The target is an iron dependent repressor DNA binding domain protein from Eubacteriales, with the sequence: MKMQESAQDYLESILILSQKQDYVRATDICAYFGYARATVSVFMKQLRENGYVSMDEHKHISLTEAGRQVAVEMYERHKFLSAFFESIGVPEEIAVRDACRMEHYISADTFKALKEHFGTSAEIEVGK

The starting binder is an antibody Fv, with the sequence: VH: QITLKESGPTLVKPTQTLTLTCTFSGFDPNRLITIVSWIRQPPGKALEWLASIYPKGYKVYNPSLKSRLTVTKDTSKNQVVLTMTNMDPVDTATYYCARQESIESVYWGQGTLVTVSS VL: DIQMTQSPSSLSTSVGDRVTITCRASQDIDDELAWYQQKPGKAPKLLIYDASNLVSGVASRFSGSGSGTDFTFTISSLQPEDVATYFCQQDHTTPPTFGQGTKLEIK

The site spans helical target residues, including Leu17, Asp28, Ala31, Tyr32, Phe33 and Arg37, and loop residues such as Arg25 and Gly34. The heavy chain (HC) covers the region around Ala31 and Tyr32, while the light chain (LC) sits by Arg37. Numbering is sequential along each chain, and residues without a chain label belong to the target. All structures and effects on binding are computed predictions, not measurements.

Carrying HC tyrosine 58 to arginine, the binder is predicted to bind more strongly than the starting design. This CDR-H2 position gives up Phe33 to lie against Gly34 and Tyr35 and hydrogen-bond to the Gly34 backbone. A long hydrogen-bond donor seems to suit this loop, although contacts with Arg25 are lost elsewhere. The design becomes the current lead.

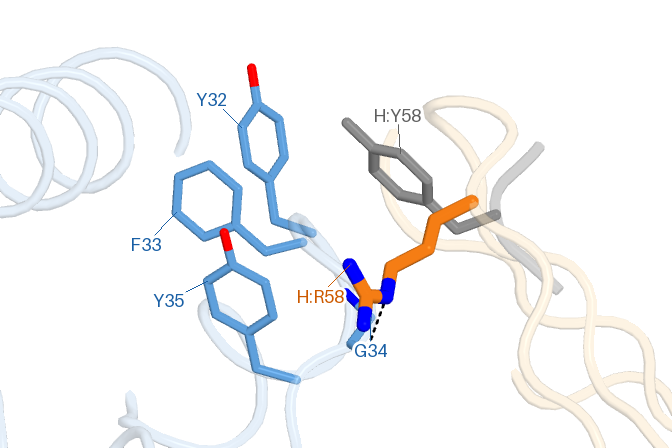
HC tyrosine 58 to arginine near Phe33, Gly34 and Tyr35, with the old side chain gray, the new one orange and target residues blue. Only one of the repeated predictions is pictured each time, with dashes for its possible hydrogen bonds; the text counts only contacts that most of the models share.

For HC tyrosine 54 to serine, the computed result is parity with the current lead. The tyrosine rests on Ala31 and Gly34, whereas serine meets Phe33. Neighbors may compensate for the missing ring, as HC Pro55 reaches Tyr32 and HC Val60 reaches Gly34. Tyrosine stays.

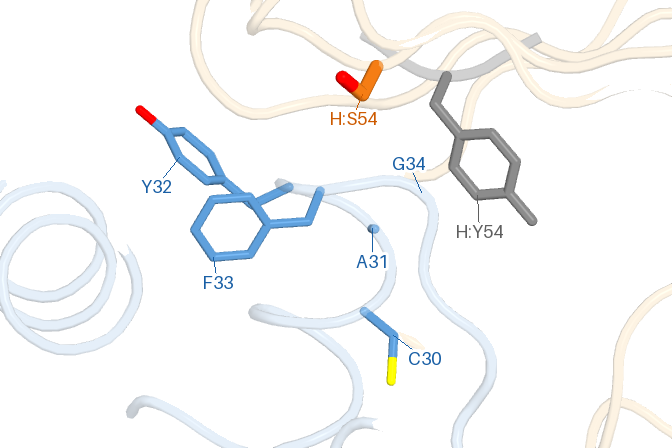
HC tyrosine 54 to serine beside Ala31, Phe33 and Gly34.

The binder bearing LC threonine 94 to isoleucine is predicted to perform like the current lead. A glancing CDR-L3 contact with Ala36 becomes firmer packing, and LC His92 adds a backbone hydrogen bond to Arg37. The extra contacts bring no evident benefit, and the mutation is dropped.

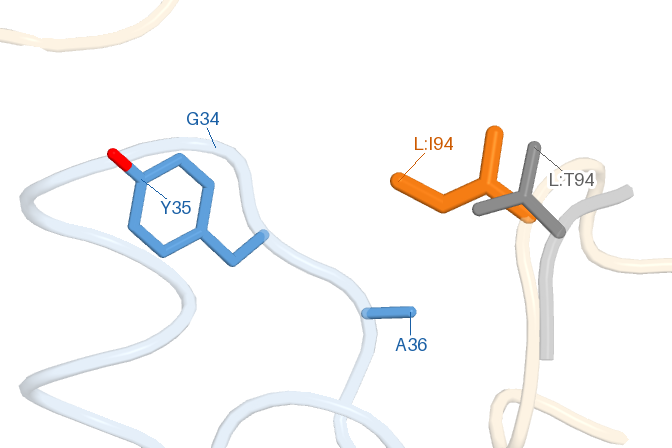
LC threonine 94 to isoleucine beside Ala36.

Combining HC proline 55 to leucine with LC threonine 93 to serine leaves predicted binding essentially unchanged. The proline only grazes Ala31, and leucine finds no lasting partner. Serine, like threonine, just brushes Ala36 and Ala38. Such marginal contacts probably leave little to lose, and neither mutation is kept.

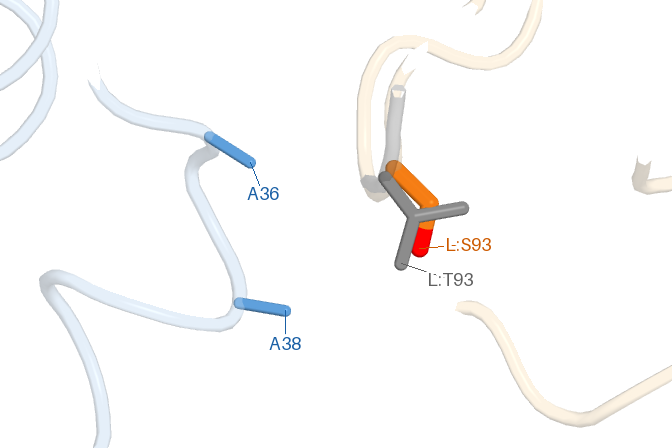
LC threonine 93 to serine near Ala36 and Ala38.

With HC isoleucine 33 to alanine in place, modelled binding is stronger than for the current lead. Isoleucine in this CDR-H1 position touches Leu17, Ala31 and Tyr32, while alanine sits against Asp28. HC Ile103 regains its packing with Arg25, and HC Glu104 its salt bridge, suggesting that less bulk lets the heavy chain settle differently. Alanine is carried forward.

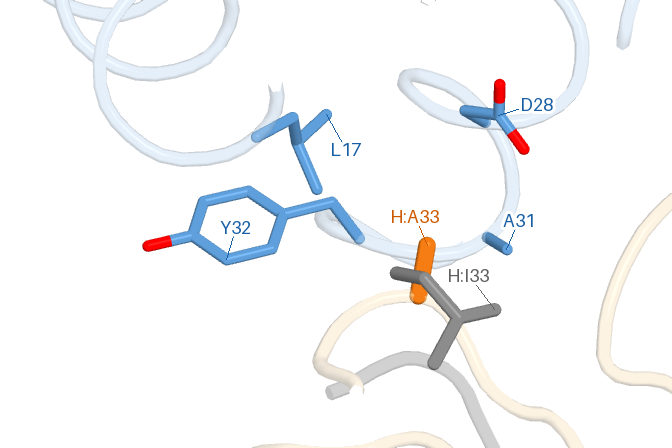
HC isoleucine 33 to alanine among Leu17, Asp28, Ala31 and Tyr32.

The pairing of HC glutamate 104 to aspartate with LC tyrosine 49 to glutamate is predicted to be severely detrimental. In the lead, HC Glu104 of CDR-H3 pairs with Arg25, which the framework residue LC Tyr49 lightly touches. The variant cannot be placed reliably on the target, so its contacts are unknown. Either mutation could be responsible, and both are discarded.

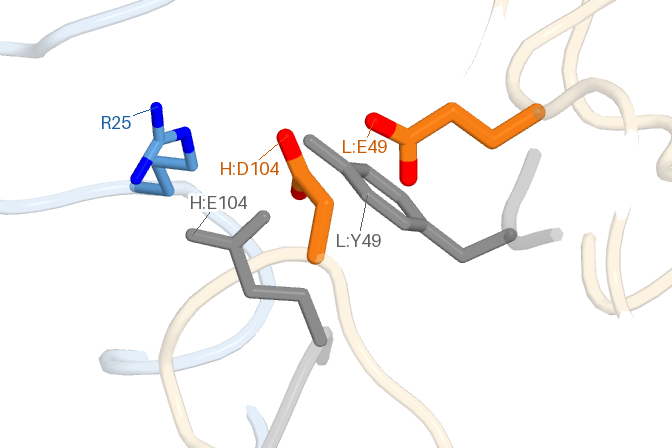
HC glutamate 104 to aspartate and LC tyrosine 49 to glutamate around Arg25.

Carrying LC tyrosine 49 to glutamine alone, the binder forms a far weaker predicted interaction than the current lead. Again no dependable complex emerges. The tyrosine's faint contact with Arg25 does not explain so large a loss, but its ring may support the neighboring loops. It is retained.

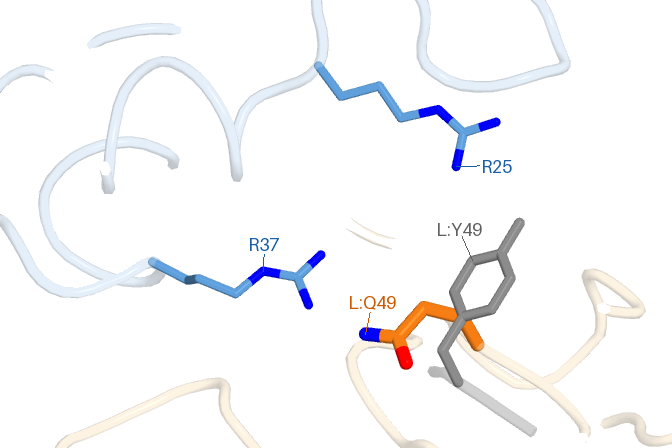
LC tyrosine 49 to glutamine near Arg25 and Arg37.

For HC proline 55 to glutamate with HC lysine 56 to leucine, the computed result is a gain over the current lead. Where proline skims Ala31 and Tyr32, glutamate forms a backbone-to-backbone hydrogen bond with Ala31 and leans on Tyr32. Leucine keeps the lysine's packing against Tyr32, bonds to its backbone and also reaches Phe33. Main-chain pairing and nonpolar cover for the aromatic rings may both contribute, and the mutations are adopted together.

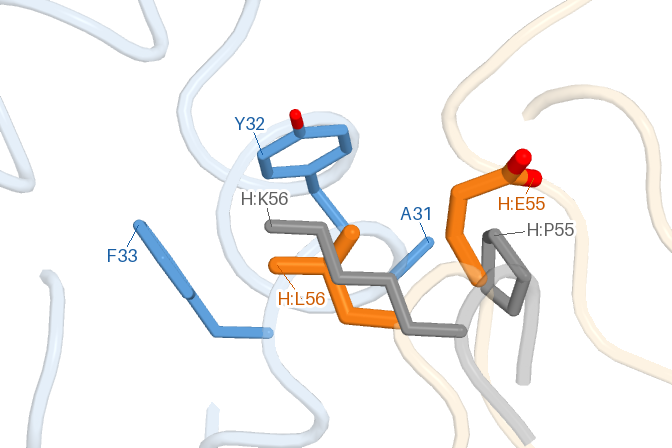
HC proline 55 to glutamate and HC lysine 56 to leucine beside Ala31, Tyr32 and Phe33.

The binder bearing HC leucine 32 to glutamate and HC alanine 33 to valine is predicted to fall far below the current lead. Leucine's packing against Leu17 and Lys20 disappears, and glutamate holds no steady contact. Valine leaves Asp28 for the residues that isoleucine touched earlier. Lost hydrophobic contact and restored bulk are both plausible causes, and the lead stands.

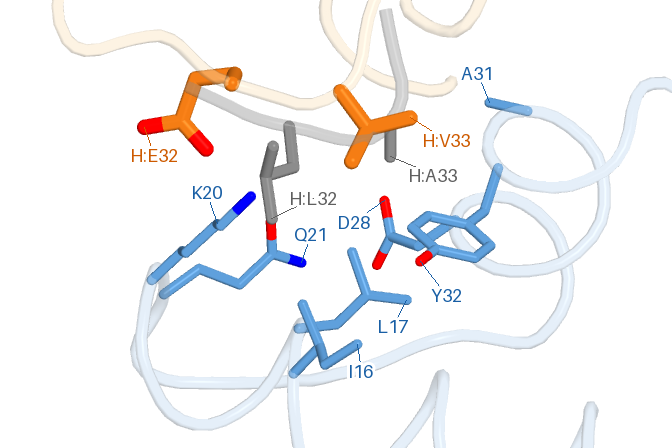
HC leucine 32 to glutamate and HC alanine 33 to valine near Leu17, Lys20, Asp28 and Tyr32.

Combining HC isoleucine 35 to proline with HC leucine 56 to valine greatly weakens predicted binding. Proline still touches Ala31, and valine still touches Tyr32 and Phe33, but the backbone bonds from HC positions 55 and 56 vanish. Both new residues restrict main-chain geometry, which may spoil that pairing. Neither is kept.

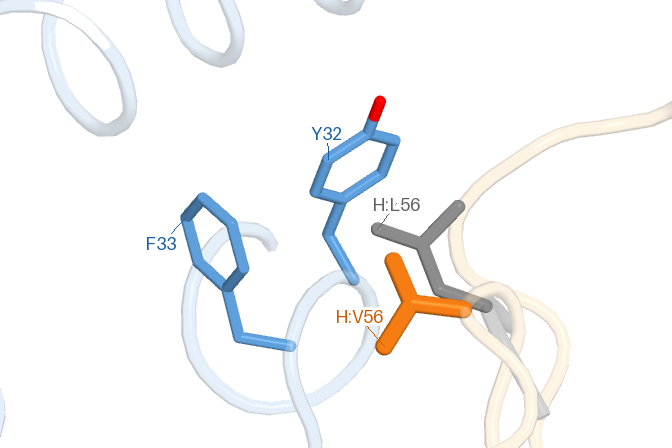
HC leucine 56 to valine against Tyr32 and Phe33.

With HC asparagine 30 to tyrosine and HC arginine 58 to leucine in place, modelled binding is far weaker than for the current lead. The asparagine only brushes Lys20, whereas the arginine hydrogen-bonds to Gly34. Leucine's side chain cannot make that bond, but with paired mutations and no trustworthy placement of the variant, the cause is uncertain. The design is set aside.

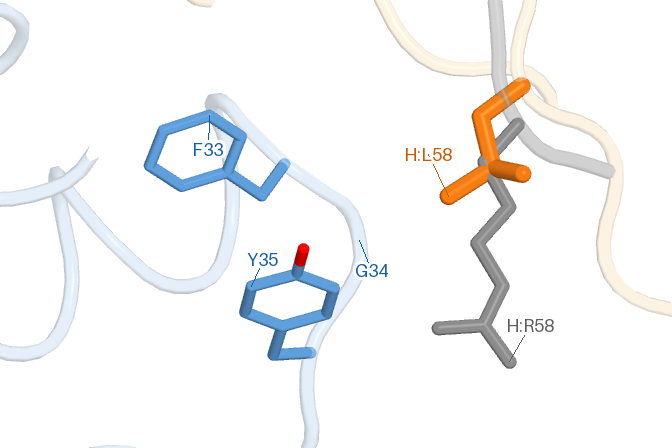
HC arginine 58 to leucine, overlaid on the lead's pose, near Phe33, Gly34 and Tyr35.

LC glutamate 32 to isoleucine is predicted to be detrimental. This CDR-L1 position still lies against Arg37 but loses its salt bridge, and LC Asp91 also loses its hold on that arginine. The charged group probably needs a polar partner here, so the mutation is rejected.

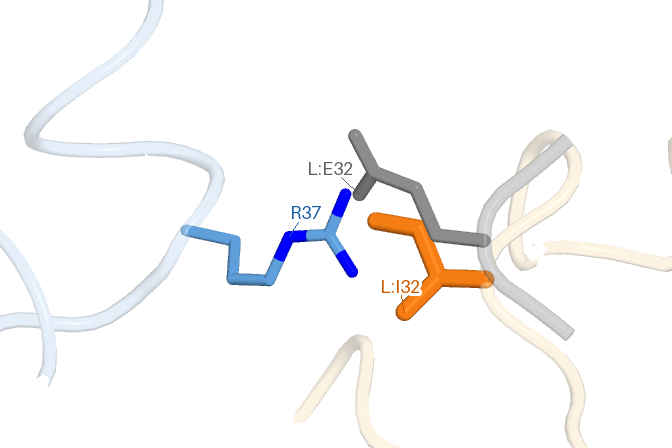
LC glutamate 32 to isoleucine beside Arg37.

Carrying HC glutamate 55 to glycine and LC glutamate 32 to asparagine, the binder forms a stronger predicted interaction than the current lead. Glycine gives up packing with Tyr32 but preserves the backbone bond to Ala31. Asparagine stays against Arg37, replacing the salt bridge with a hydrogen bond, and LC Asp91 remains engaged. Neither charge appears necessary, though the contacts do not reveal the source of the gain. Both mutations join the lead.

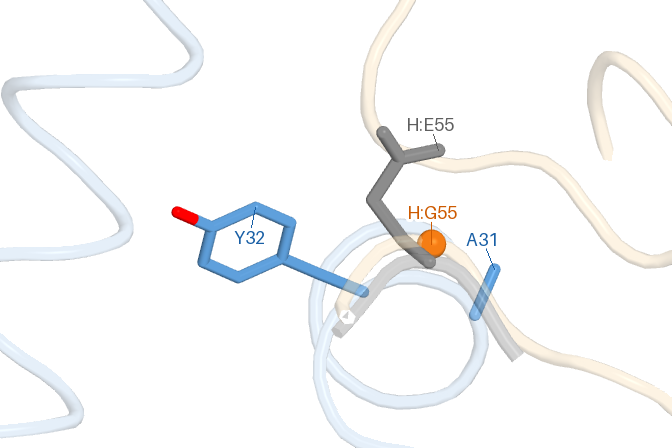
HC glutamate 55 to glycine beside Ala31 and Tyr32.

For HC threonine 34 to asparagine with HC glycine 55 to aspartate, the computed result is a loss relative to the current lead. Threonine's light touch on Ala31 and glycine's backbone bond to it give way to no stable contact. HC Leu56 also loses Phe33 and its bond to Tyr32. Disturbed backbone pairing is a likely cause, and neither mutation is adopted.

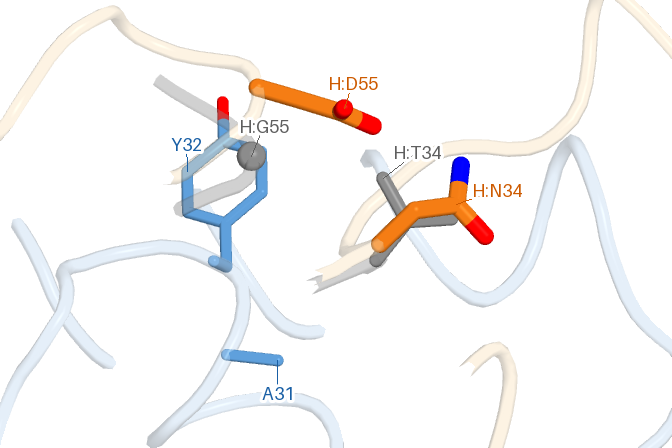
HC threonine 34 to asparagine and HC glycine 55 to aspartate near Ala31 and Tyr32.

The best design overall carries HC Ala33, HC Gly55, HC Leu56, HC Arg58 and LC Asn32. Its interface is modelled with confidence, and its predicted binding is far better than that of the start.

Its sequence is: VH: QITLKESGPTLVKPTQTLTLTCTFSGFDPNRLATIVSWIRQPPGKALEWLASIYGLGRKVYNPSLKSRLTVTKDTSKNQVVLTMTNMDPVDTATYYCARQESIESVYWGQGTLVTVSS VL: DIQMTQSPSSLSTSVGDRVTITCRASQDIDDNLAWYQQKPGKAPKLLIYDASNLVSGVASRFSGSGSGTDFTFTISSLQPEDVATYFCQQDHTTPPTFGQGTKLEIK

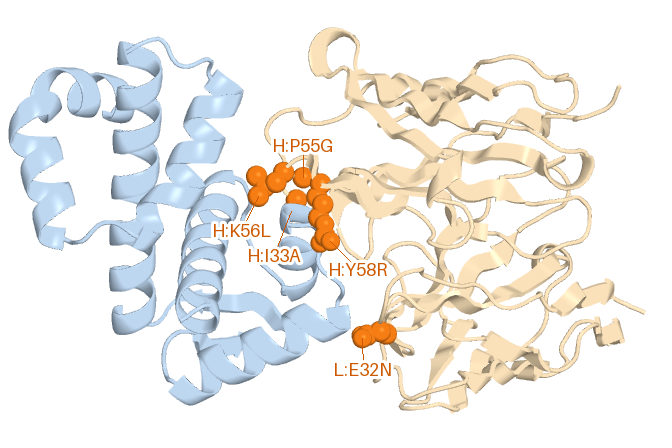
The final complex, with the target pale blue, the binder pale orange and side chains that differ from the start as orange spheres.

Against this target, the predictions favor a CDR-H2 that pairs its backbone with Ala31 and Tyr32. Glycine suits HC position 55, leucine at HC 56 covers Tyr32 and Phe33, and arginine at HC 58 donates a hydrogen bond to Gly34. In CDR-H1 they favor a small residue at HC 33, with hydrophobic HC Leu32 and HC Ile35 retained. Arg37 is best met by a polar residue at LC 32 alongside the acidic LC Asp50 and LC Asp91, and Arg25 by HC Glu104. The predictions argue against replacing LC Tyr49 with glutamine, placing a nonpolar side chain at LC 32 or adding bulk at HC 33. Less certainly, because the mutations come in pairs, they also disfavor an acid at HC 32, leucine at HC 58 and changes that break the CDR-H2 backbone bonds.